# Design review: a nanobody against ribonuclease VapC

The target is ribonuclease VapC from the Terrabacteria group. Its binding site spans strands, helices and loops, mixing hydrophobic and charged side chains. All structures and binding effects described here are computed predictions, not measurements.

Target sequence: MSLLADTSGVLVLLDADHALHHAARSLLEREVLIVPSSILGEVDYLANARLGAQTARAFLEDTVTGAYDFVQVELEDMRRALALMQQYRDAHIGFVDASIVALAERYRLRRILTLDSRHFSLFRPAGLGHLELLP

Starting nanobody: DVQLQESGGGLVQAGGSLRLSCAASGSVDDFRFMGWWRQAPGKEREFVARISKKGTTRLADSVKGRFTISIDSAENTLALQMNRLKPEDTAVYYCFAYNLRAYWGQGTQVTVSS

The predicted pose of the binder on its target:
Amino acid sequence: MSLLADTSGVLVLLDADHALHHAARSLLEREVLIVPSSILGEVDYLANARLGAQTARAFLEDTVTGAYDFVQVELEDMRRALALMQQYRDAHIGFVDASIVALAERYRLRRILTLDSRHFSLFRPAGLGHLELLP
Amino acid sequence: DVQLQESGGGLVQAGGSLRLSCAASGSVDDFRFMGWWRQAPGKEREFVARISKKGTTRLADSVKGRFTISIDSAENTLALQMNRLKPEDTAVYYCFAYNLRAYWGQGTQVTVSS
Repeated sequence: MSLLADTSGVLVLLDADHALHHAARSLLEREVLIVPSSILGEVDYLANARLGAQTARAFLEDTVTGAYDFVQVELEDMRRALALMQQYRDAHIGFVDASIVALAERYRLRRILTLDSRHFSLFRPAGLGHLELLP
Repeated sequence: DVQLQESGGGLVQAGGSLRLSCAASGSVDDFRFMGWWRQAPGKEREFVARISKKGTTRLADSVKGRFTISIDSAENTLALQMNRLKPEDTAVYYCFAYNLRAYWGQGTQVTVSS
């Protein structure tokens, strides 16, 4: 079983003081966390700003050592993300959210670790129906 | 299509040891993760252990310190070494392999008598 993460989902995992931290951590007992390449810059920036440099480095270490599964956003995914951003332009969907949906479509990954339920609930990914948003 | 076959299950006295093996029809190096789940009678299937392609391991709290998971690339097998077995470890143990989707074996019975 697997969870595709966005930035907010990763930050909850990293922040021991967050109200949903333990709920998110308990999912990793049963799930493989998938880190898309498109969130790395935002996670690094926000983790440094909010949680400290040691925490930001620990996240990258877990990703590079294979504690998390890492998936590249390819040009194919970027083309699909642009189409999604156009389709949902009234909701002001950004590239990172659209790239996660593009990966969800390509790999048939229904389950998303996120706190951004409003944006992700709007998507109807090709071939998947609705995304399952967790925690 | 990926085929997984468990072996090494059986009956053992409490405090004893067993080693489970899982053979894959493809290379074990092609999976991002491999692991073990178990299902006791009347219970839901539960996570036991997983290992990443890079060797990072995760074990359930209930088995930490007693079980060890490993991949032998030369033998093309996943293994679970189970030490200090307890009656509550009695279950069907399933091998799984993961490459963005999960593949499951048929299971092997482990029975720990008191």

Numbering is sequential along each chain rather than by an antibody scheme. Each variant mutates the baseline, the best binder so far, and is compared with it.

## 1. K54S and Y98H

In CDR2, Lys54 hydrogen-bonds to target Val64's backbone and touches Thr65; in CDR3, Tyr98 rests on target Ser2, Val32 and Asp69. The variant is predicted to be a far looser binder than the baseline. It has no reliable pose, and either mutation could be responsible.

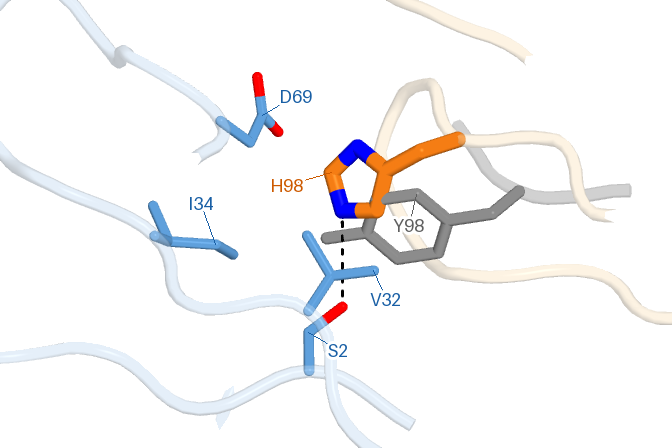
Y98H near target Ser2, Val32 and Asp69, with the old side chain gray, the new one orange and target residues blue. Each close-up shows one of several predicted models, with close polar atoms joined by dashes; the text goes by what most predictions agree on, which may be fewer bonds.

## 2. R58Y and Y98Q

Binder Arg58 sits near the like-charged target Arg25, while binder Tyr98 lies against target Ser2, Val32 and Asp69. The pair is expected to weaken binding greatly. No convincing complex emerges; losing the ring at 98 may outweigh any relief from repulsion.

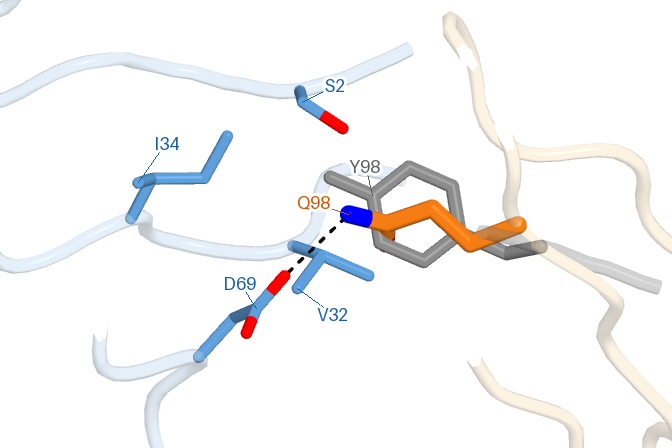
Y98Q beside target Ser2, Val32, Ile34 and Asp69.

## 3. R32K and S52N

In CDR1, Arg32 forms a salt bridge with target Asp69 and hydrogen-bonds to Phe70's backbone. Binder Ser52 grazes target Thr65 and Gly66. With both mutations in place, predicted engagement is far worse. The pose is uncertain, but lysine may fail to reproduce arginine's hydrogen bonds, or asparagine may crowd the loop.

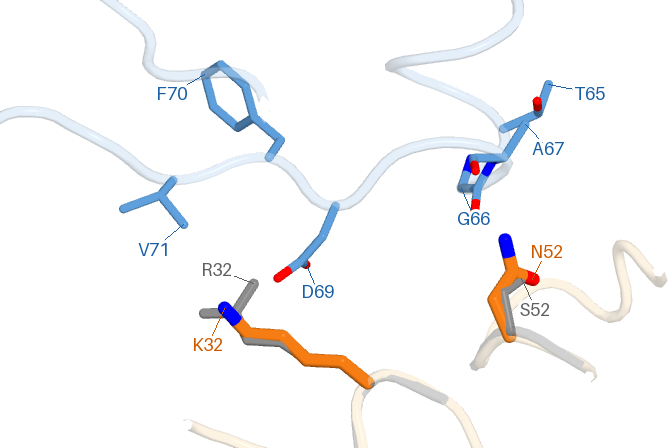
R32K and S52N overlaid on the earlier pose, near target Thr65, Gly66, Asp69 and Phe70.

## 4. R58Y and R101E

Binder Arg58 neighbors target Arg25, and binder Arg101 has no stable contact. In the model, these mutations seem to diminish affinity. Without a dependable pose, the contacts cannot explain why.

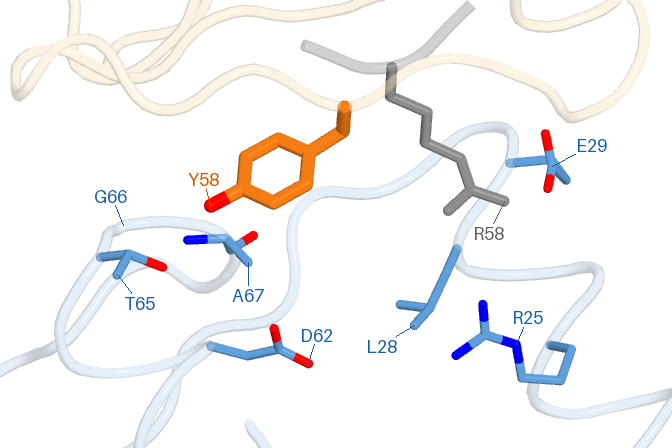
R58Y near target Arg25, Leu28 and Glu29.

## 5. K54L and A102Y

Binder Lys54 contacts target Val64 and Thr65, while binder Ala102 only brushes target Met1. Given these mutations, predicted binding rises, and both enter the baseline.

Leu54 gives up the backbone hydrogen bond but stays against target Thr65. Tyr102 packs against target Met1 and hydrogen-bonds to its backbone. That new attachment may explain the gain, though neither mutation is tested alone.

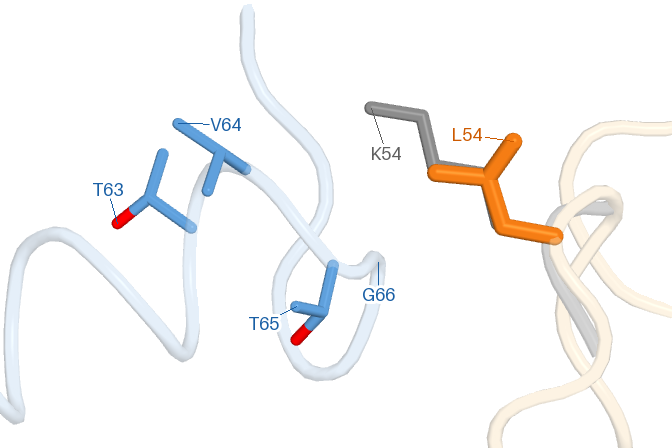
K54L beside target Val64, Thr65 and Gly66.

## 6. Y98D and Y102M

Binder Tyr98 now touches target Val32 and hydrogen-bonds to Asp69; binder Tyr102 holds target Met1. The computed effect is strongly unfavorable for binding. No pose is trustworthy, but an aspartate at 98 would plausibly lose packing and repel target Asp69.

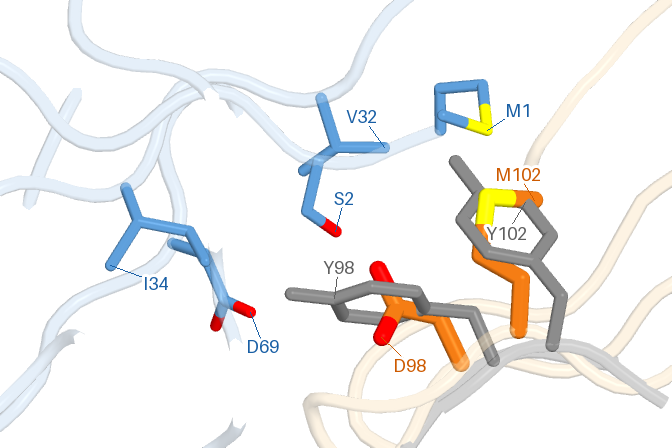
Y98D and Y102M with target Met1, Val32 and Asp69.

## 7. F33N and L100Y

Binder Phe33 covers target Val32 and Asp69, and binder Leu100 meets target Val71 and Tyr107. The result is modelled as a much looser binder. Its placement is unresolved; added polarity at either position may suit these largely hydrophobic contacts poorly.

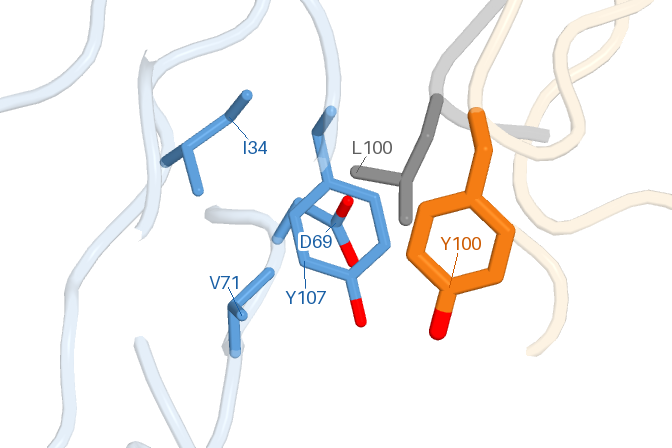
L100Y overlaid on the earlier pose, near target Ile34, Val71 and Tyr107.

## 8. R32L and Y98I

Binder Arg32 bonds to target Asp69 and Phe70, while binder Tyr98 contacts target Val32 and Asp69. These mutations are expected to weaken binding severely. No clear pose results, perhaps because neither aliphatic replacement offers target Asp69 a polar partner.

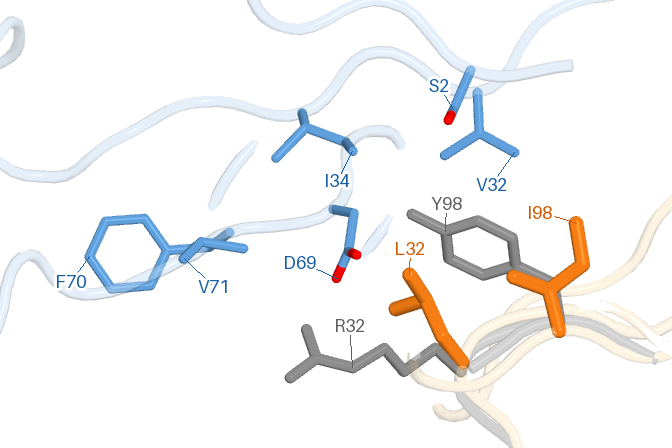
R32L and Y98I overlaid on the earlier pose, near target Val32, Asp69 and Phe70.

## 9. Y98W and L100F

Binder Tyr98 contacts target Val32 and Asp69; binder Leu100 contacts target Val71 and Tyr107. With the pair in place, the target is predicted to be engaged better, and both are carried forward.

Trp98 loses the hydrogen bond but spans target Ser2, Val32, Ile34 and Asp69. Phe100 reaches target Ile34 and Leu109 as well as Val71 and Tyr107. The larger aromatics probably cover this hydrophobic patch more fully, outweighing binder Phe47's lost contact with target Glu29.

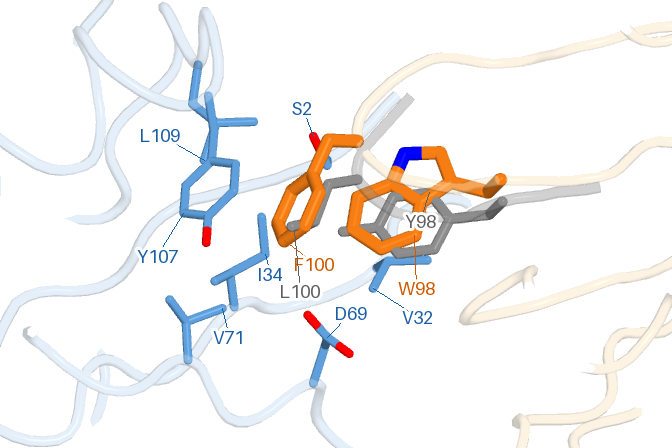
Y98W and L100F among target Val32, Ile34, Val71, Tyr107 and Leu109.

## 10. Y102E

Binder Tyr102 lies against target Met1 and bonds to its backbone. The mutation seems to enhance predicted affinity, and it joins the baseline.

Glu102 keeps both interactions, and binder Trp37, Phe96 and Trp104 now also touch target Met1, although binder Trp98 loses contact with target Val32 and Asp69. Removing the tyrosine ring may let the methionine settle among the other aromatics.

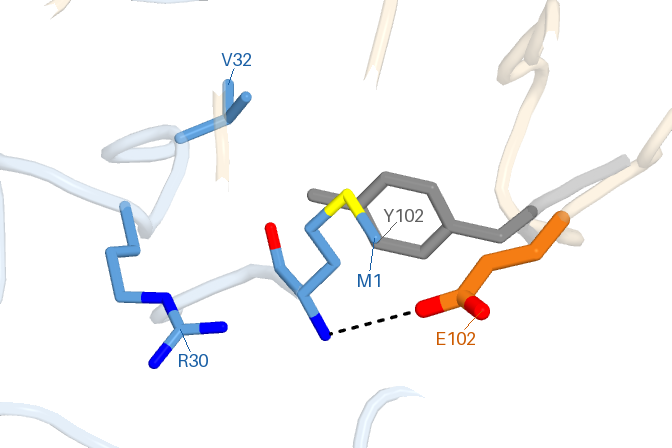
Y102E with target Met1, Arg30 and Val32.

## 11. K53R, T56A, R101E and E102D

Binder Lys53 has no lasting contact, and Thr56 bonds to target Thr65's backbone while touching Gly66 and Ala67. Binder Arg101 lies near target Arg108, and binder Glu102 holds target Met1. Modelled binding rises, and all four mutations are kept.

Arg53 and Glu101 make no stable contacts. Ala56 retains only the packing, and Asp102 only the hydrogen bond. Binder Arg58 gains a salt bridge with target Glu29, and binder Trp98 regains target Val32 and Asp69, while binder Arg50 leaves that valine. Relieving repulsion from target Arg108 may help, but no mutation is isolated.

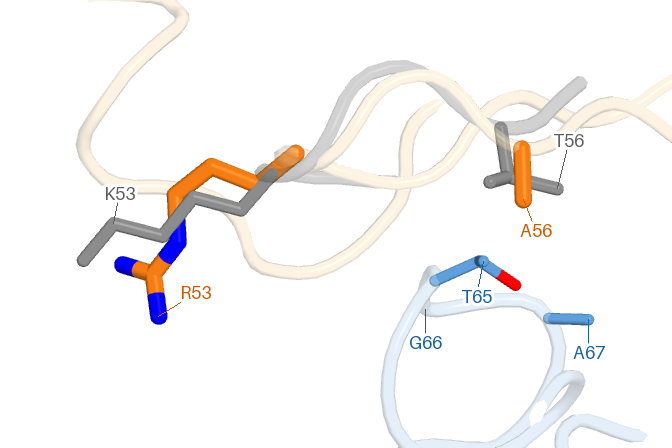
T56A and K53R with target Thr65, Gly66 and Ala67.

## 12. F33R, S52P, R58S and D102S

Binder Phe33 covers target Val32 and Asp69. Binder Ser52, Arg58 and Asp102 bond to the target backbone at Gly66, Leu28 and Met1, respectively. The predicted effect is highly unfavorable.

The pose shifts. Arg33 gains backbone hydrogen bonds and a salt bridge to target Asp69, and Ser102 keeps its bond. However, Pro52 loses its hydrogen bond, Ser58 disengages, and binder Arg50 releases target Glu31. These losses apparently exceed the gains.

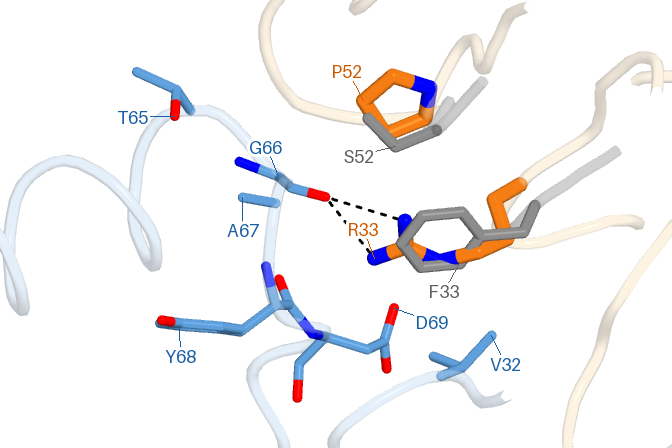
F33R and S52P near target Val32, Gly66, Tyr68 and Asp69.

## 13. R58Y, F100L, E101N and D102A

Binder Arg58 bonds to target Leu28 and Glu29. In CDR3, Phe100 fills the hydrophobic patch, Glu101 is free, and Asp102 bonds to target Met1. This variant is predicted to bind far more loosely.

Tyr58 only skims target Leu28, binder Leu100 retains just target Tyr107, and binder Asn101 and Ala102 have no steady partners. Several losses probably add up.

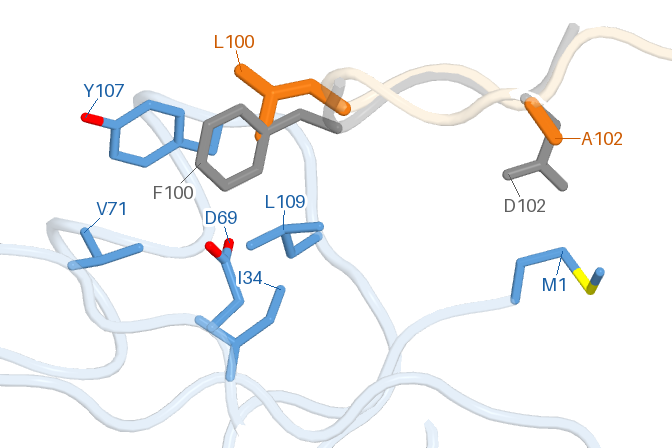
F100L and D102A with target Met1, Ile34, Val71 and Tyr107.

## 14. R50H, L54F, R58S and F96L

Binder Arg50 bonds to the backbone of target Leu28 and Glu31, and binder Arg58 pairs with target Glu29. Binder Leu54 touches target Thr65 and Gly66; binder Phe96 touches target Met1. The set is expected to weaken binding sharply.

Phe54 and Leu96 retain some packing, but His50 and Ser58 lose the arginines' bonds, and the backbone bonds from binder Ser52 and Asp102 disappear. The shorter side chains at 50 and 58 likely cannot reach their partners.

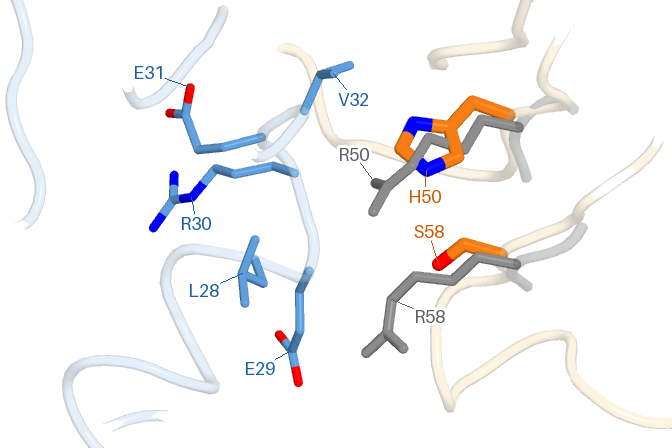
R50H and R58S beside target Leu28, Glu29 and Glu31.

## 15. R32G, R50F, R58K and F100H

The three binder arginines bond to target Asp69, Phe70, Leu28, Glu29 and Glu31, while binder Phe100 covers the hydrophobic patch. With these mutations, modelled engagement is far worse. No credible pose remains, possibly because several anchors change at once.

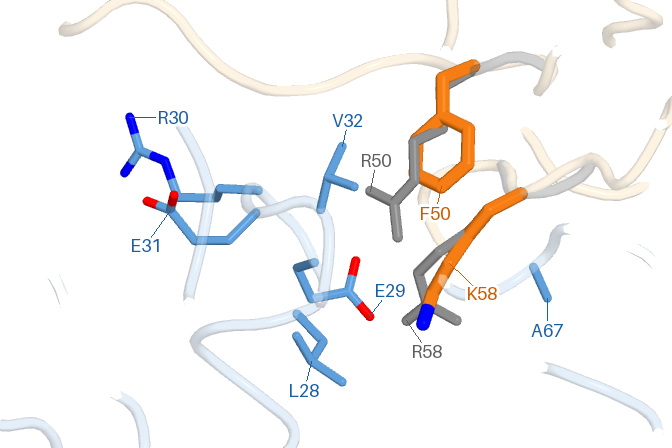
R50F and R58K overlaid on the earlier pose, near target Leu28, Glu29 and Glu31.

## 16. L54I, R58L, F100A and E101L

Binder Leu54 touches target Thr65 and Gly66, and binder Arg58 holds target Leu28 and Glu29. In CDR3, Phe100 occupies the patch and Glu101 is unpaired. The combination seems to diminish computed affinity greatly. The pose is unsettled; losing the ring at 100 and the charge at 58 are plausible causes.

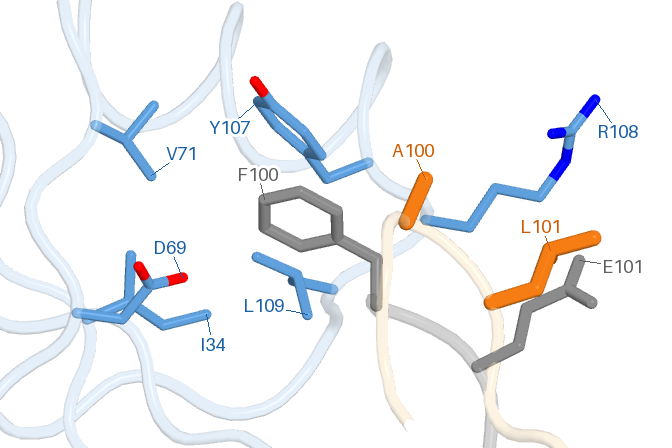
F100A and E101L with target Ile34, Val71, Tyr107 and Arg108.

## 17. R58K

Binder Arg58 bonds to target Leu28's backbone and pairs with Glu29, close to Arg25. Given this mutation, predicted binding stays about level, and the baseline is unchanged. Lys58 simply rests against target Glu29, so reduced repulsion from target Arg25 may offset the lost bonds.

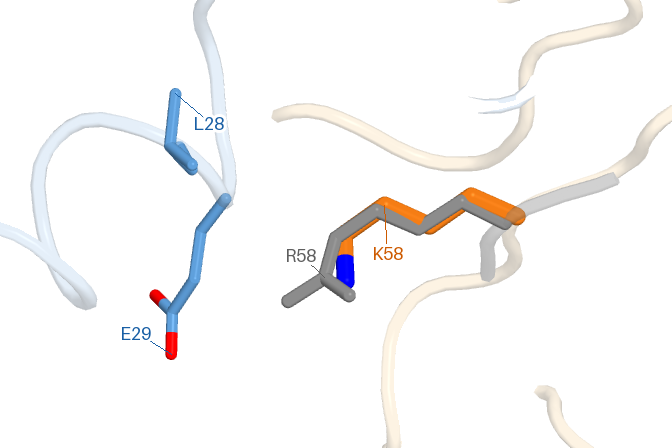
R58K beside target Leu28 and Glu29.

## The resulting design and what the target wants

Variant 11 is the best overall and is predicted to bind far better than the start. It carries K53R, K54L, T56A, Y98W, L100F, R101E and A102D.

Final sequence: DVQLQESGGGLVQAGGSLRLSCAASGSVDDFRFMGWWRQAPGKEREFVARISRLGATRLADSVKGRFTISIDSAENTLALQMNRLKPEDTAVYYCFAWNFEDYWGQGTQVTVSS

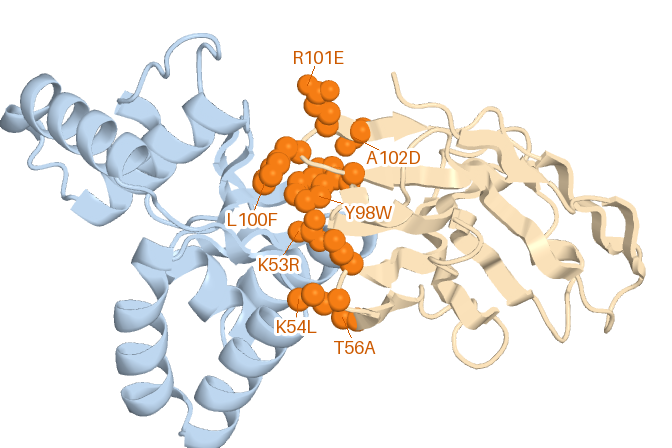
The final complex, with the target pale blue, the binder pale orange and side chains that differ from the start as orange spheres.

The predictions favor an aromatic core: binder Phe33, Trp98 and Phe100 over target Val32, Ile34, Val71, Tyr107 and Leu109. Around it, they favor binder Arg32 for target Asp69 and Phe70, binder Arg50 for the backbone of target Leu28 and Glu31, and binder Ser52 for target Gly66.

Binder position 58 accepts arginine or lysine, and leucine at 54 and alanine at 56 fit against the target loop. At 102, glutamate is preferred to tyrosine and aspartate also serves, bonding to target Met1 while binder Trp37 and Phe96 flank it.

The predictions argue against small or non-aromatic replacements in the core, replacing Arg32 or Arg50, and perhaps a positive charge at 101. Most of these preferences rest on combined mutations; only Y102E and R58K are tested alone.